The nanobody covered a patch near the N-terminus of a helix-turn-helix type 11 domain-containing protein from Veillonellaceae. Two helices formed most of this surface, presenting leucines, polar side chains and exposed backbone.

Target sequence: MIADLLKNLNAIGRENSVSRKTLTGLTGLSDRRLRETIESERRAGELICSHMDPGGGYYLPETSLELRAYVNEQRSRIQSQILALAPLERALNGGM

Starting nanobody: EVQLVESGGGLVQAGGSLRLSCVASGISDSLDFGAWYRQPPGNERDWVATIVPHGILYADSVKGRFTVSRDNAKNTLYLQMNSLEPEDTATYYCWDANNQIWGQGTLVTVSS

The predicted pose of the binder on its target:
């Protein structure tokens, strides 16, 4: 659904991203249901990318290099969150 | 300034048909990316159907009974409603994605 809609809207490449408000307006989905639907489509293999620049947006990657850049950004955020938990995890183990 | 005006609502008996119109005016593009919503009395606004250049989407509750179409020369979006049921009673709104605006709505009442 969302990936096909992005193709229809010609949302190919980051510069052509489509806003959350446009997607909710065209599907009738709530913000929460939109995120859940996108997660489900990603798990099924759809290449839905997003960015948090002013306005926010969803897009399909134009090239494999663009897709790799998106994936690398997401992995870096995950790693930063893991590192931020390390002191808390040490305290939990040490409080044994 | 872009404005949407719905029309064609009214009272109809169950099993009947109505055709709603949504006319866009202003300096915007045509209704290339448009949607129909409805708000039953005392309830939230529900999505009904969407038209984009290469596709049409319908809510399951109206699929096979309602048809969306567009006349670009008239900047008009249509909703043909057939086999109407009492639960279709609502105020019907059109929505334009390009300008993210709503019309004022048109009331449809389906009696048993």
């Amino acid at each position: 659904m969302i990936a096909d809609l992005l193709k229809n809207l010609n949302a190919i490449g980051r510069e052509n991203s489509v806003s959350r408000k446009t997607l909710t307006g065209l599907t009738g989905l709530s913000d929460r249901r939109l995120r859940e639907t996108i997660e489900s489509e990603r798990r099924a293999g759809e290449l839905i990318c997003s960015h948090m620049d002013p306005g926010g947006g969803y897009y399909l990657p134009e090239t494999s290099l663009e897709l790799r850049a998106y994936v690398n950004e997401q992995r870096s955020r995950i790693q930063s969150q893991i590192l931020a938990l390390a002191p808390l995890e040490r305290a939990l183990n040490g409080g044994m | 300034e872009v404005q949407l005006v719905e029309s064609g609502g009214g009272l109809v008996q169950a099993g009947g048909s109505l055709r709603l119109s949504c006319v866009a005016s202003g300096i915007s593009d045509s209704l290339d990316f448009g949607a129909w919503y409805r708000q039953p009395p005392g309830n939230e606004r529900d999505w009904v159907a969407t038209i984009v250049p290469h596709g049409i989407l319908y809510a399951d509750s109206v699929k096979g009974r309602f048809t969306v179409s567009r006349d670009n020369a008239k900047n008009t979006l249509y909703l043909q409603m057939n086999s109407l049921e009492p639960e279709d009673t609502a105020t019907y709104y059109c929505w334009d994605a390009n300008n993210q605006i709503w019309g004022q709505g048109t009331l449809v009442t389906v009696s048993s």

Numbering runs sequentially along each chain, without an antibody scheme. All structures and binding effects were computed, and none was measured.

At the start, binder T50, W95 and A97 surrounded target L26, while framework residues Y37 and W47 met the end of that helix. Binder V52 and H54 lay against target N8, and F33 against target L9. Each design added binder mutations to the best design so far.

Design 1 carried P53D/L57P in CDR2, where P53 had grazed target N8 and L57 had grazed target L26. The variant was predicted to bind far more weakly than the start. No reliable pose emerged, perhaps because the new proline distorted the backbone, although the aspartate could have contributed.

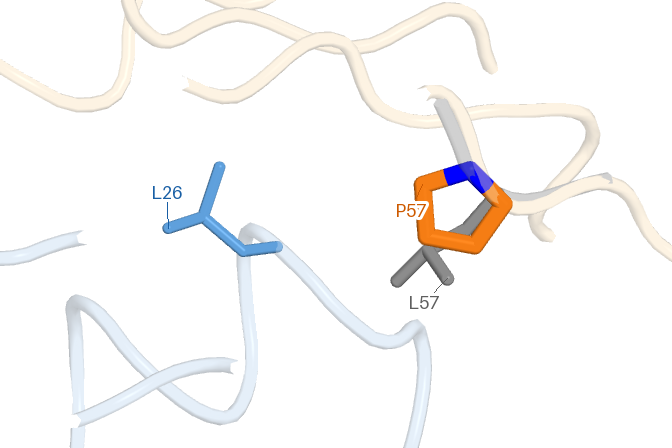
L57P overlaid on the earlier pose near target L26, with the old side chain gray, the new one orange and target residues blue. These views use one predicted model apiece and draw its polar contacts as dashes; the text counts only contacts that most of the models share.

Design 2 carried H54T/Q100D. H54 had packed against target N8 and hydrogen-bonded to it through the backbone, while Q100 in CDR3 had hydrogen-bonded to target T22. Per the model, binding moved neither up nor down. T54 kept both packing and a hydrogen bond at N8, and D100 found no lasting partner, suggesting that the T22 bond was dispensable.

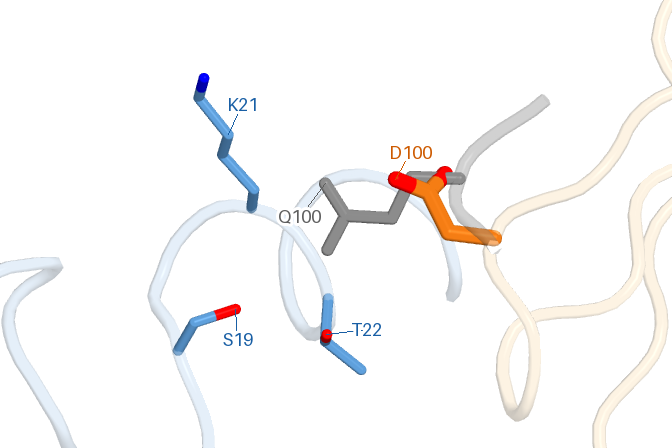
Q100D with target S19, K21 and T22.

Design 3 combined P53N/H54T, replacing both the proline that brushed target N8 and the histidine bonded to it. Predicted binding improved, and both mutations were carried forward. N53 hydrogen-bonded to the N8 backbone, which proline, lacking a donor, could not do. This may have outweighed the looser contact at T54 and the loss of binder Y37's bond to the target T24 backbone.

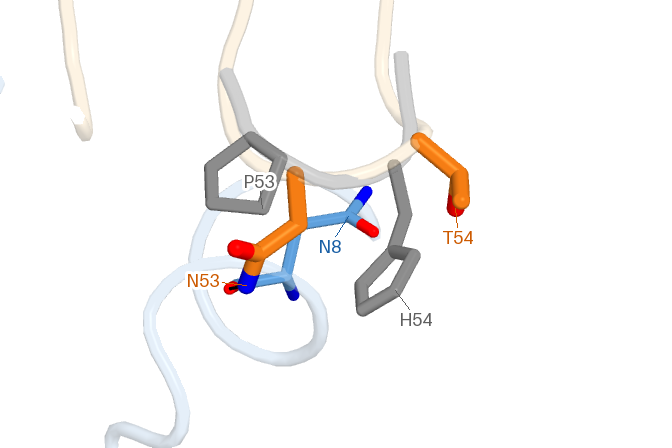
P53N/H54T with target N8.

Design 4 introduced N53Q/W95S, altering that new backbone contact and the CDR3 tryptophan lying on target G25 and L26. The binder was expected to grip far more loosely than the best design so far. The model could not place it confidently. Glycine leaves room for a broad ring against a helix, and serine probably left that space empty.

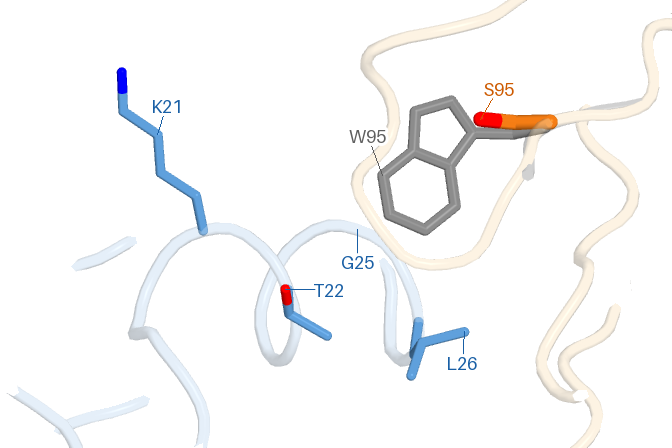
W95S overlaid on the earlier pose near target K21, T22, G25 and L26.

Design 5 carried T54N/A97W. T54 had skimmed target N8, and A97 in CDR3 had packed against target L26. Binding was predicted to be much poorer. No dependable pose was found, plausibly because tryptophan could not fit where a methyl group had sat.

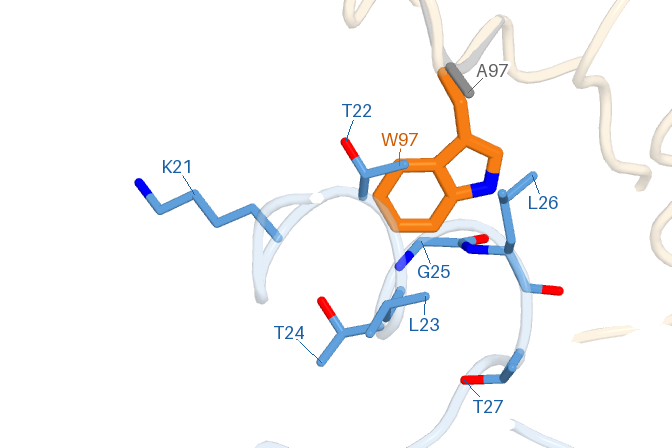
A97W overlaid on the earlier pose beside target K21 through T27.

Design 6 placed N98R/Q100D in CDR3, where N98 had lacked a stable contact and Q100 had bonded to target T22. Stronger binding was predicted, and this became the best design so far. D100 formed a salt bridge with target K21, while R98 made no persistent contact. Binder W47 gained packing on target L26. At target N8, N53 traded its backbone bond for packing, and T54 gained a hydrogen bond. The charge pair probably helped, but its absence from design 2 suggested that it depended on the surrounding sequence.

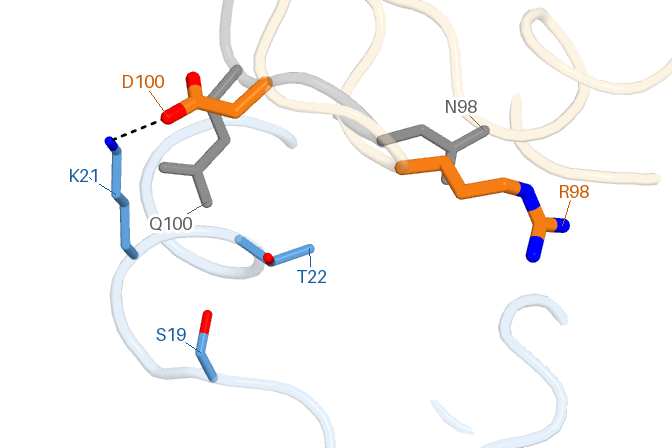
N98R/Q100D with target S19, K21 and T22.

Design 7 carried A35P/L57N. A35 in CDR1 had lightly touched target L26, and L57 by now rested on target M1. Modelled binding moved sharply downward. P35 packed on L26, but binder W47, V52 and W95 all lost their packing there, and N57 scarcely reached M1. A new bond from R98 to the target L9 backbone apparently could not offset the disrupted hydrophobic cluster.

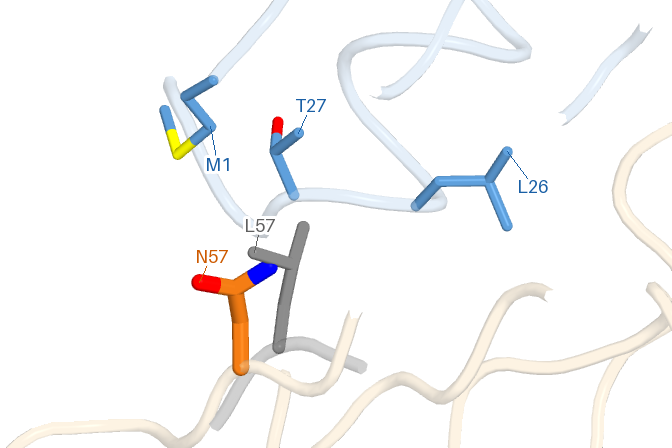
L57N with target M1, L26 and T27.

Design 8 introduced T50K/V52A in CDR2. T50 had packed on target L26 and bonded to its backbone, while V52 had nestled among target L5, N8, L9 and L26. Predicted binding was severely impaired. No convincing pose remained. Lysine probably forced a long, charged chain into tight quarters, while alanine removed nonpolar packing.

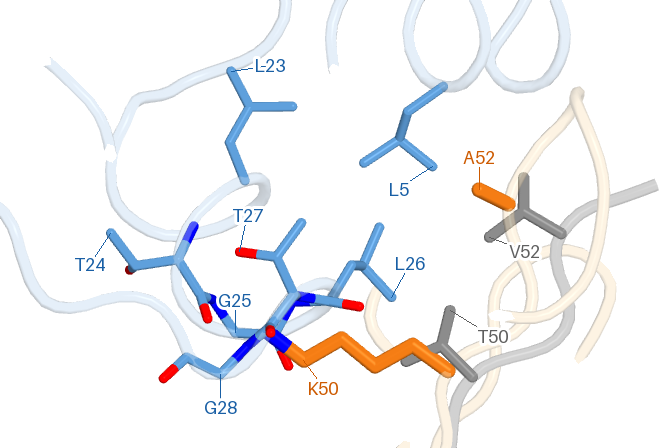
T50K/V52A overlaid on the earlier pose near target L5 and L23 through G28.

Design 9 carried F33K/A97M, changing the CDR1 ring against target L9 and the alanine against target L26. The computed grip was far looser. The pose was uncertain, but a charge beside leucine, crowding at position 97, or both could have been responsible.

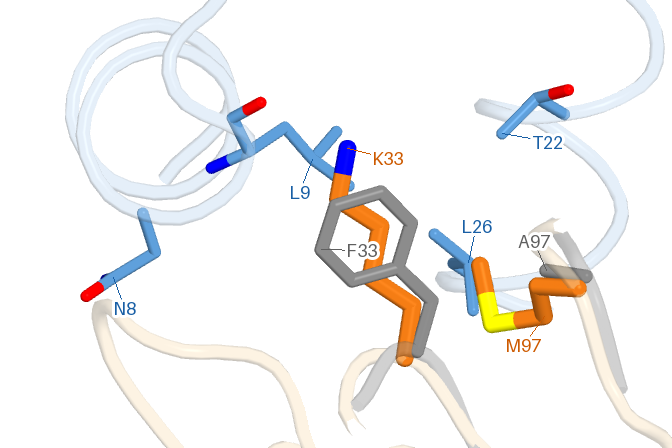
F33K/A97M overlaid on the earlier pose near target N8, L9, T22 and L26.

Design 10 carried V52F/W95N, replacing the valine among the target leucines and the tryptophan over target G25 and L26. Binding was expected to be much poorer. The model settled on no pose. Phenylalanine may have overfilled one site while asparagine left the other uncovered.

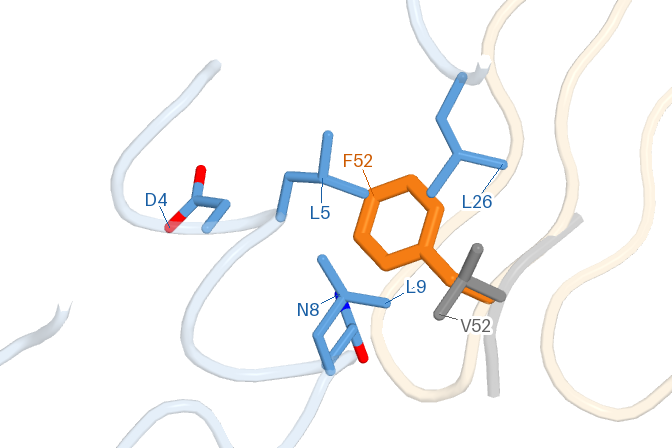
V52F overlaid on the earlier pose near target D4, L5, N8, L9 and L26.

Design 11 introduced T50I/V52F at two positions that had both packed against target L26. Far weaker binding was predicted, and no trustworthy pose appeared. Both replacements were hydrophobic but larger, suggesting that fit mattered more here than added nonpolar surface.

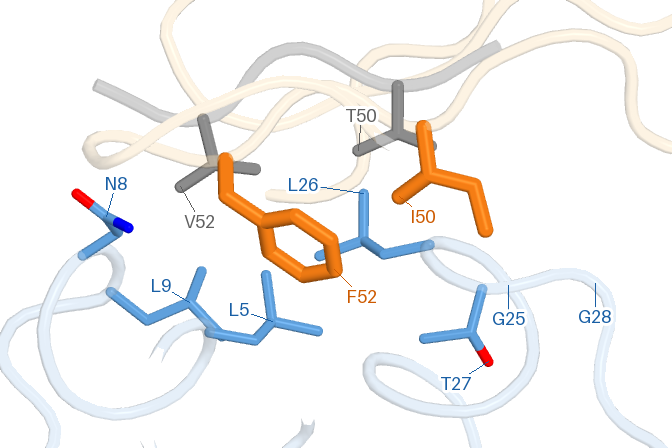
T50I/V52F overlaid on the earlier pose near target L5, N8, L9 and G25 through G28.

Design 12 carried F33Q/V52H, putting polar side chains at two positions that had packed on target L9. Per the model, binding fell steeply. The nanobody adopted a different pose, with Q33 hydrogen-bonding to target S17, S19 and T22. H52 packed on target L9 and V18 and bonded to the target N16 backbone. These contacts seemingly could not replace the original fit among the leucines.

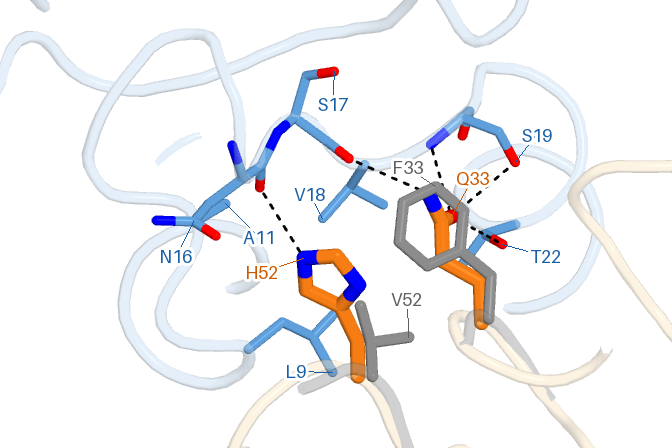
F33Q/V52H near target L9, N16 through S19 and T22, with the old binder overlaid on the new pose.

Design 13 combined F33A/G55L. F33 had packed on target L9, while G55 in CDR2 had only brushed target N8. Predicted binding improved, making this the best design so far. L55 packed on target L5 and N8, whereas A33 just grazed target L9 and L26. Binder N53 gained a hydrogen bond to N8, and R98 gained one to the L9 backbone. Leucine probably extended the hydrophobic contact, though the two mutations were never separated.

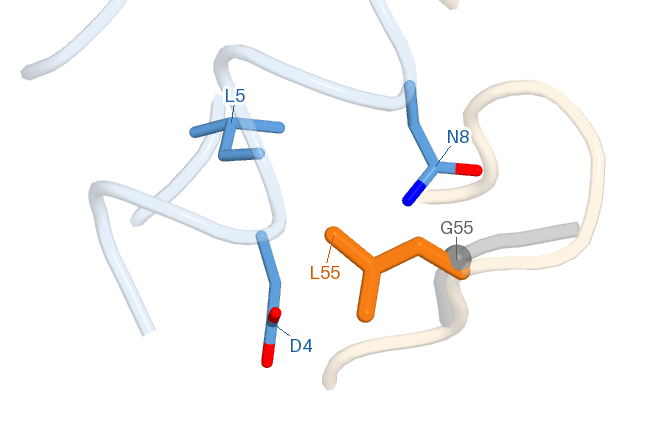
G55L with target D4, L5 and N8.

Design 14 carried T50V/N53L, replacing residues hydrogen-bonded to the target L26 backbone and to target N8, respectively. The binder was predicted to hold far more loosely, and its placement was unreliable. Valine is close to threonine in size, so simple crowding there seemed unlikely. Putting nonpolar groups against both polar partners at once may have been the cost.

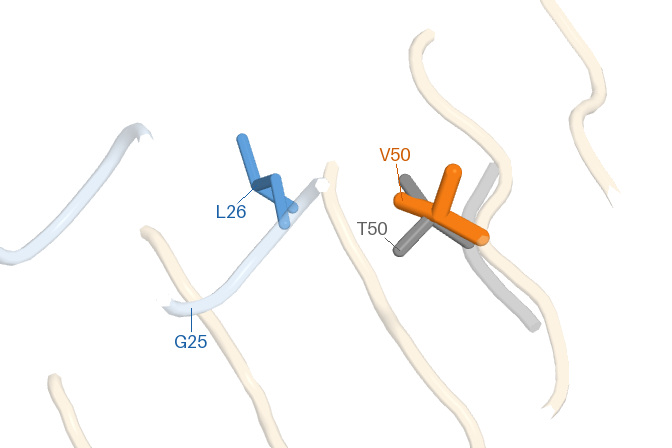
T50V with target G25 and L26.

Design 15 introduced G34T/T50S. G34 in CDR1 had skimmed target L26, while T50 had packed and bonded there. Binding was expected to be comparable, so neither mutation was kept. T34 remained peripheral, and S50 preserved both contacts, suggesting that threonine's methyl group added little.

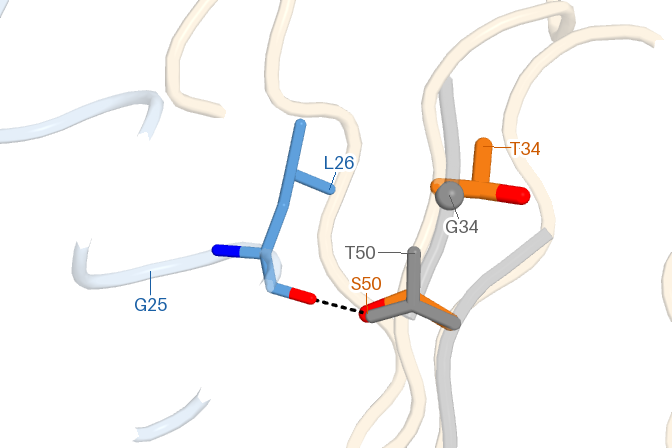
G34T/T50S with target G25 and L26.

Design 16 carried T50A/L57M, changing the hydroxyl-bearing residue at target L26 and the leucine on target M1. Predicted binding was on par with the best design so far. A50 still packed on L26, and binder W47 picked up a bond to its backbone, perhaps compensating for the missing hydroxyl. M57 lightly touched target L5, L26 and T27, while binder Y37 lost its packing on target G25.

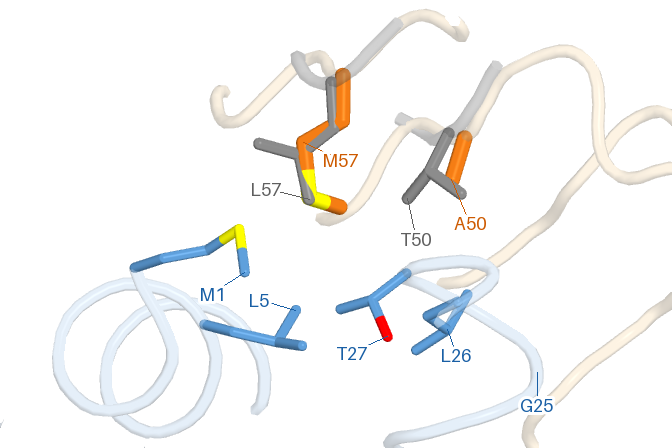
T50A/L57M with target M1, L5, G25, L26 and T27.

Design 17 carried A35P/L57F. A35 had grazed target G25 and L26, and L57 had packed on target M1. Modelled binding dropped sharply. F57 packed on target M1 and L5, and binder A33 and P35 on L26, but W47, V52 and W95 lost their packing on that leucine. The same losses in design 7 pointed to the shared proline as the likely cause.

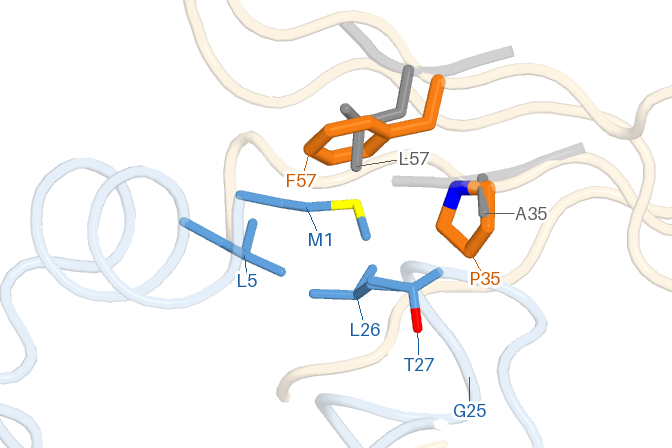
A35P/L57F with target M1, L5, G25, L26 and T27.

Design 18 introduced A35S/N53Q. A35 had brushed target G25 and L26, while N53 had packed and bonded at target N8. Predicted binding was essentially unchanged. S35 kept the light contacts, and Q53 packed on N8 without a hydrogen bond. This tolerance of glutamine suggested that W95S had been the main liability in design 4.

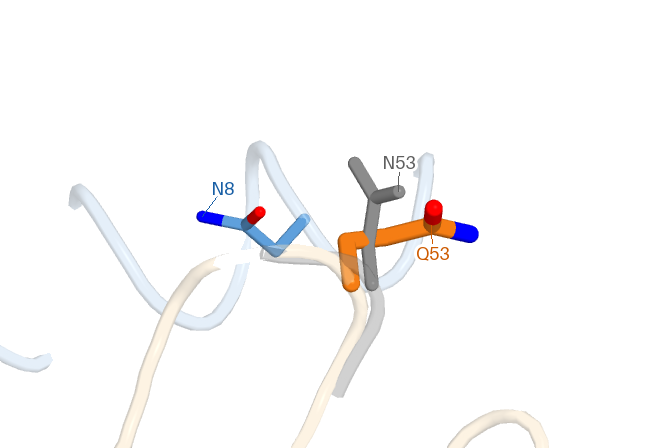
N53Q with target N8.

Design 19 carried T50S/N53D, again altering the residues bonded to target L26 and N8. The computed grip was about as tight as that of the best design so far. S50 retained its contacts, and D53 packed on N8 without bonding to it, so that hydrogen bond appeared optional.

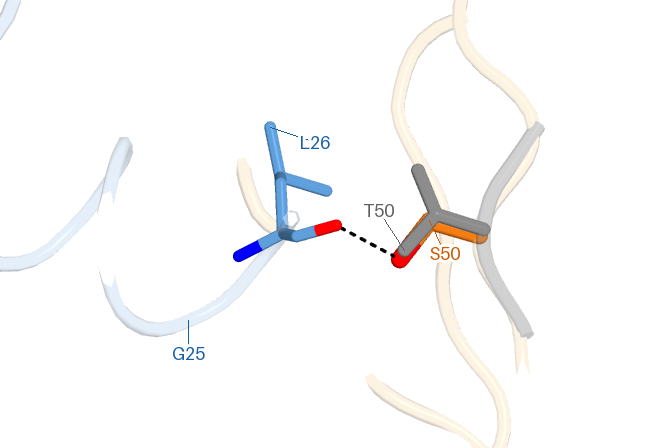
T50S with target G25 and L26.

Design 13 was the best overall, carrying F33A/P53N/H54T/G55L/N98R/Q100D. It had a confidently modelled interface and was predicted to bind far better than the start.

Final nanobody: EVQLVESGGGLVQAGGSLRLSCVASGISDSLDAGAWYRQPPGNERDWVATIVNTLILYADSVKGRFTVSRDNAKNTLYLQMNSLEPEDTATYYCWDARNDIWGQGTLVTVSS

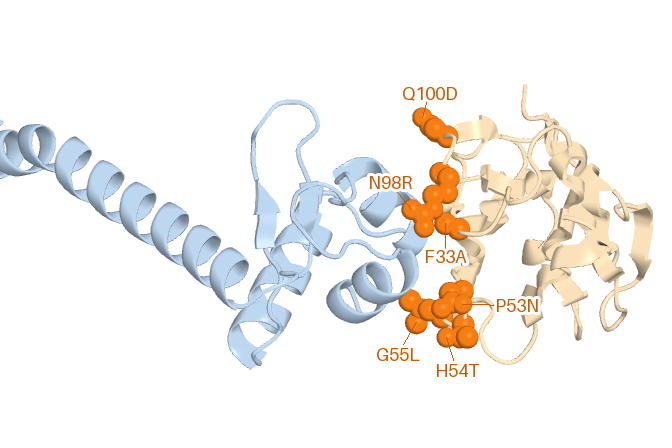
The final complex, with the target pale blue, the binder pale orange and side chains that differ from the start as orange spheres.

The predictions favored a binder that enclosed target L26 with W47, T50, V52, W95 and A97, while Y37 bonded to the target G25 backbone. Position 50 accepted threonine, serine or alanine, and the favored designs all kept valine at 52, tryptophan at 95 and alanine at 97. Around this core, the model preferred leucine at binder 55 against target L5 and N8, a polar residue at 53 beside N8, and a nonpolar one at 57 near target M1. The best design also paired binder R98 with the target L9 backbone and D100 with target K21.

The predictions argued against proline at binder 35 or 57, added bulk at 50, 52 or 97, and small polar replacements for W95. Because mutations came in pairs, these preferences remained inferences, but gains generally arose at the rim while the packing around target L26 stayed intact.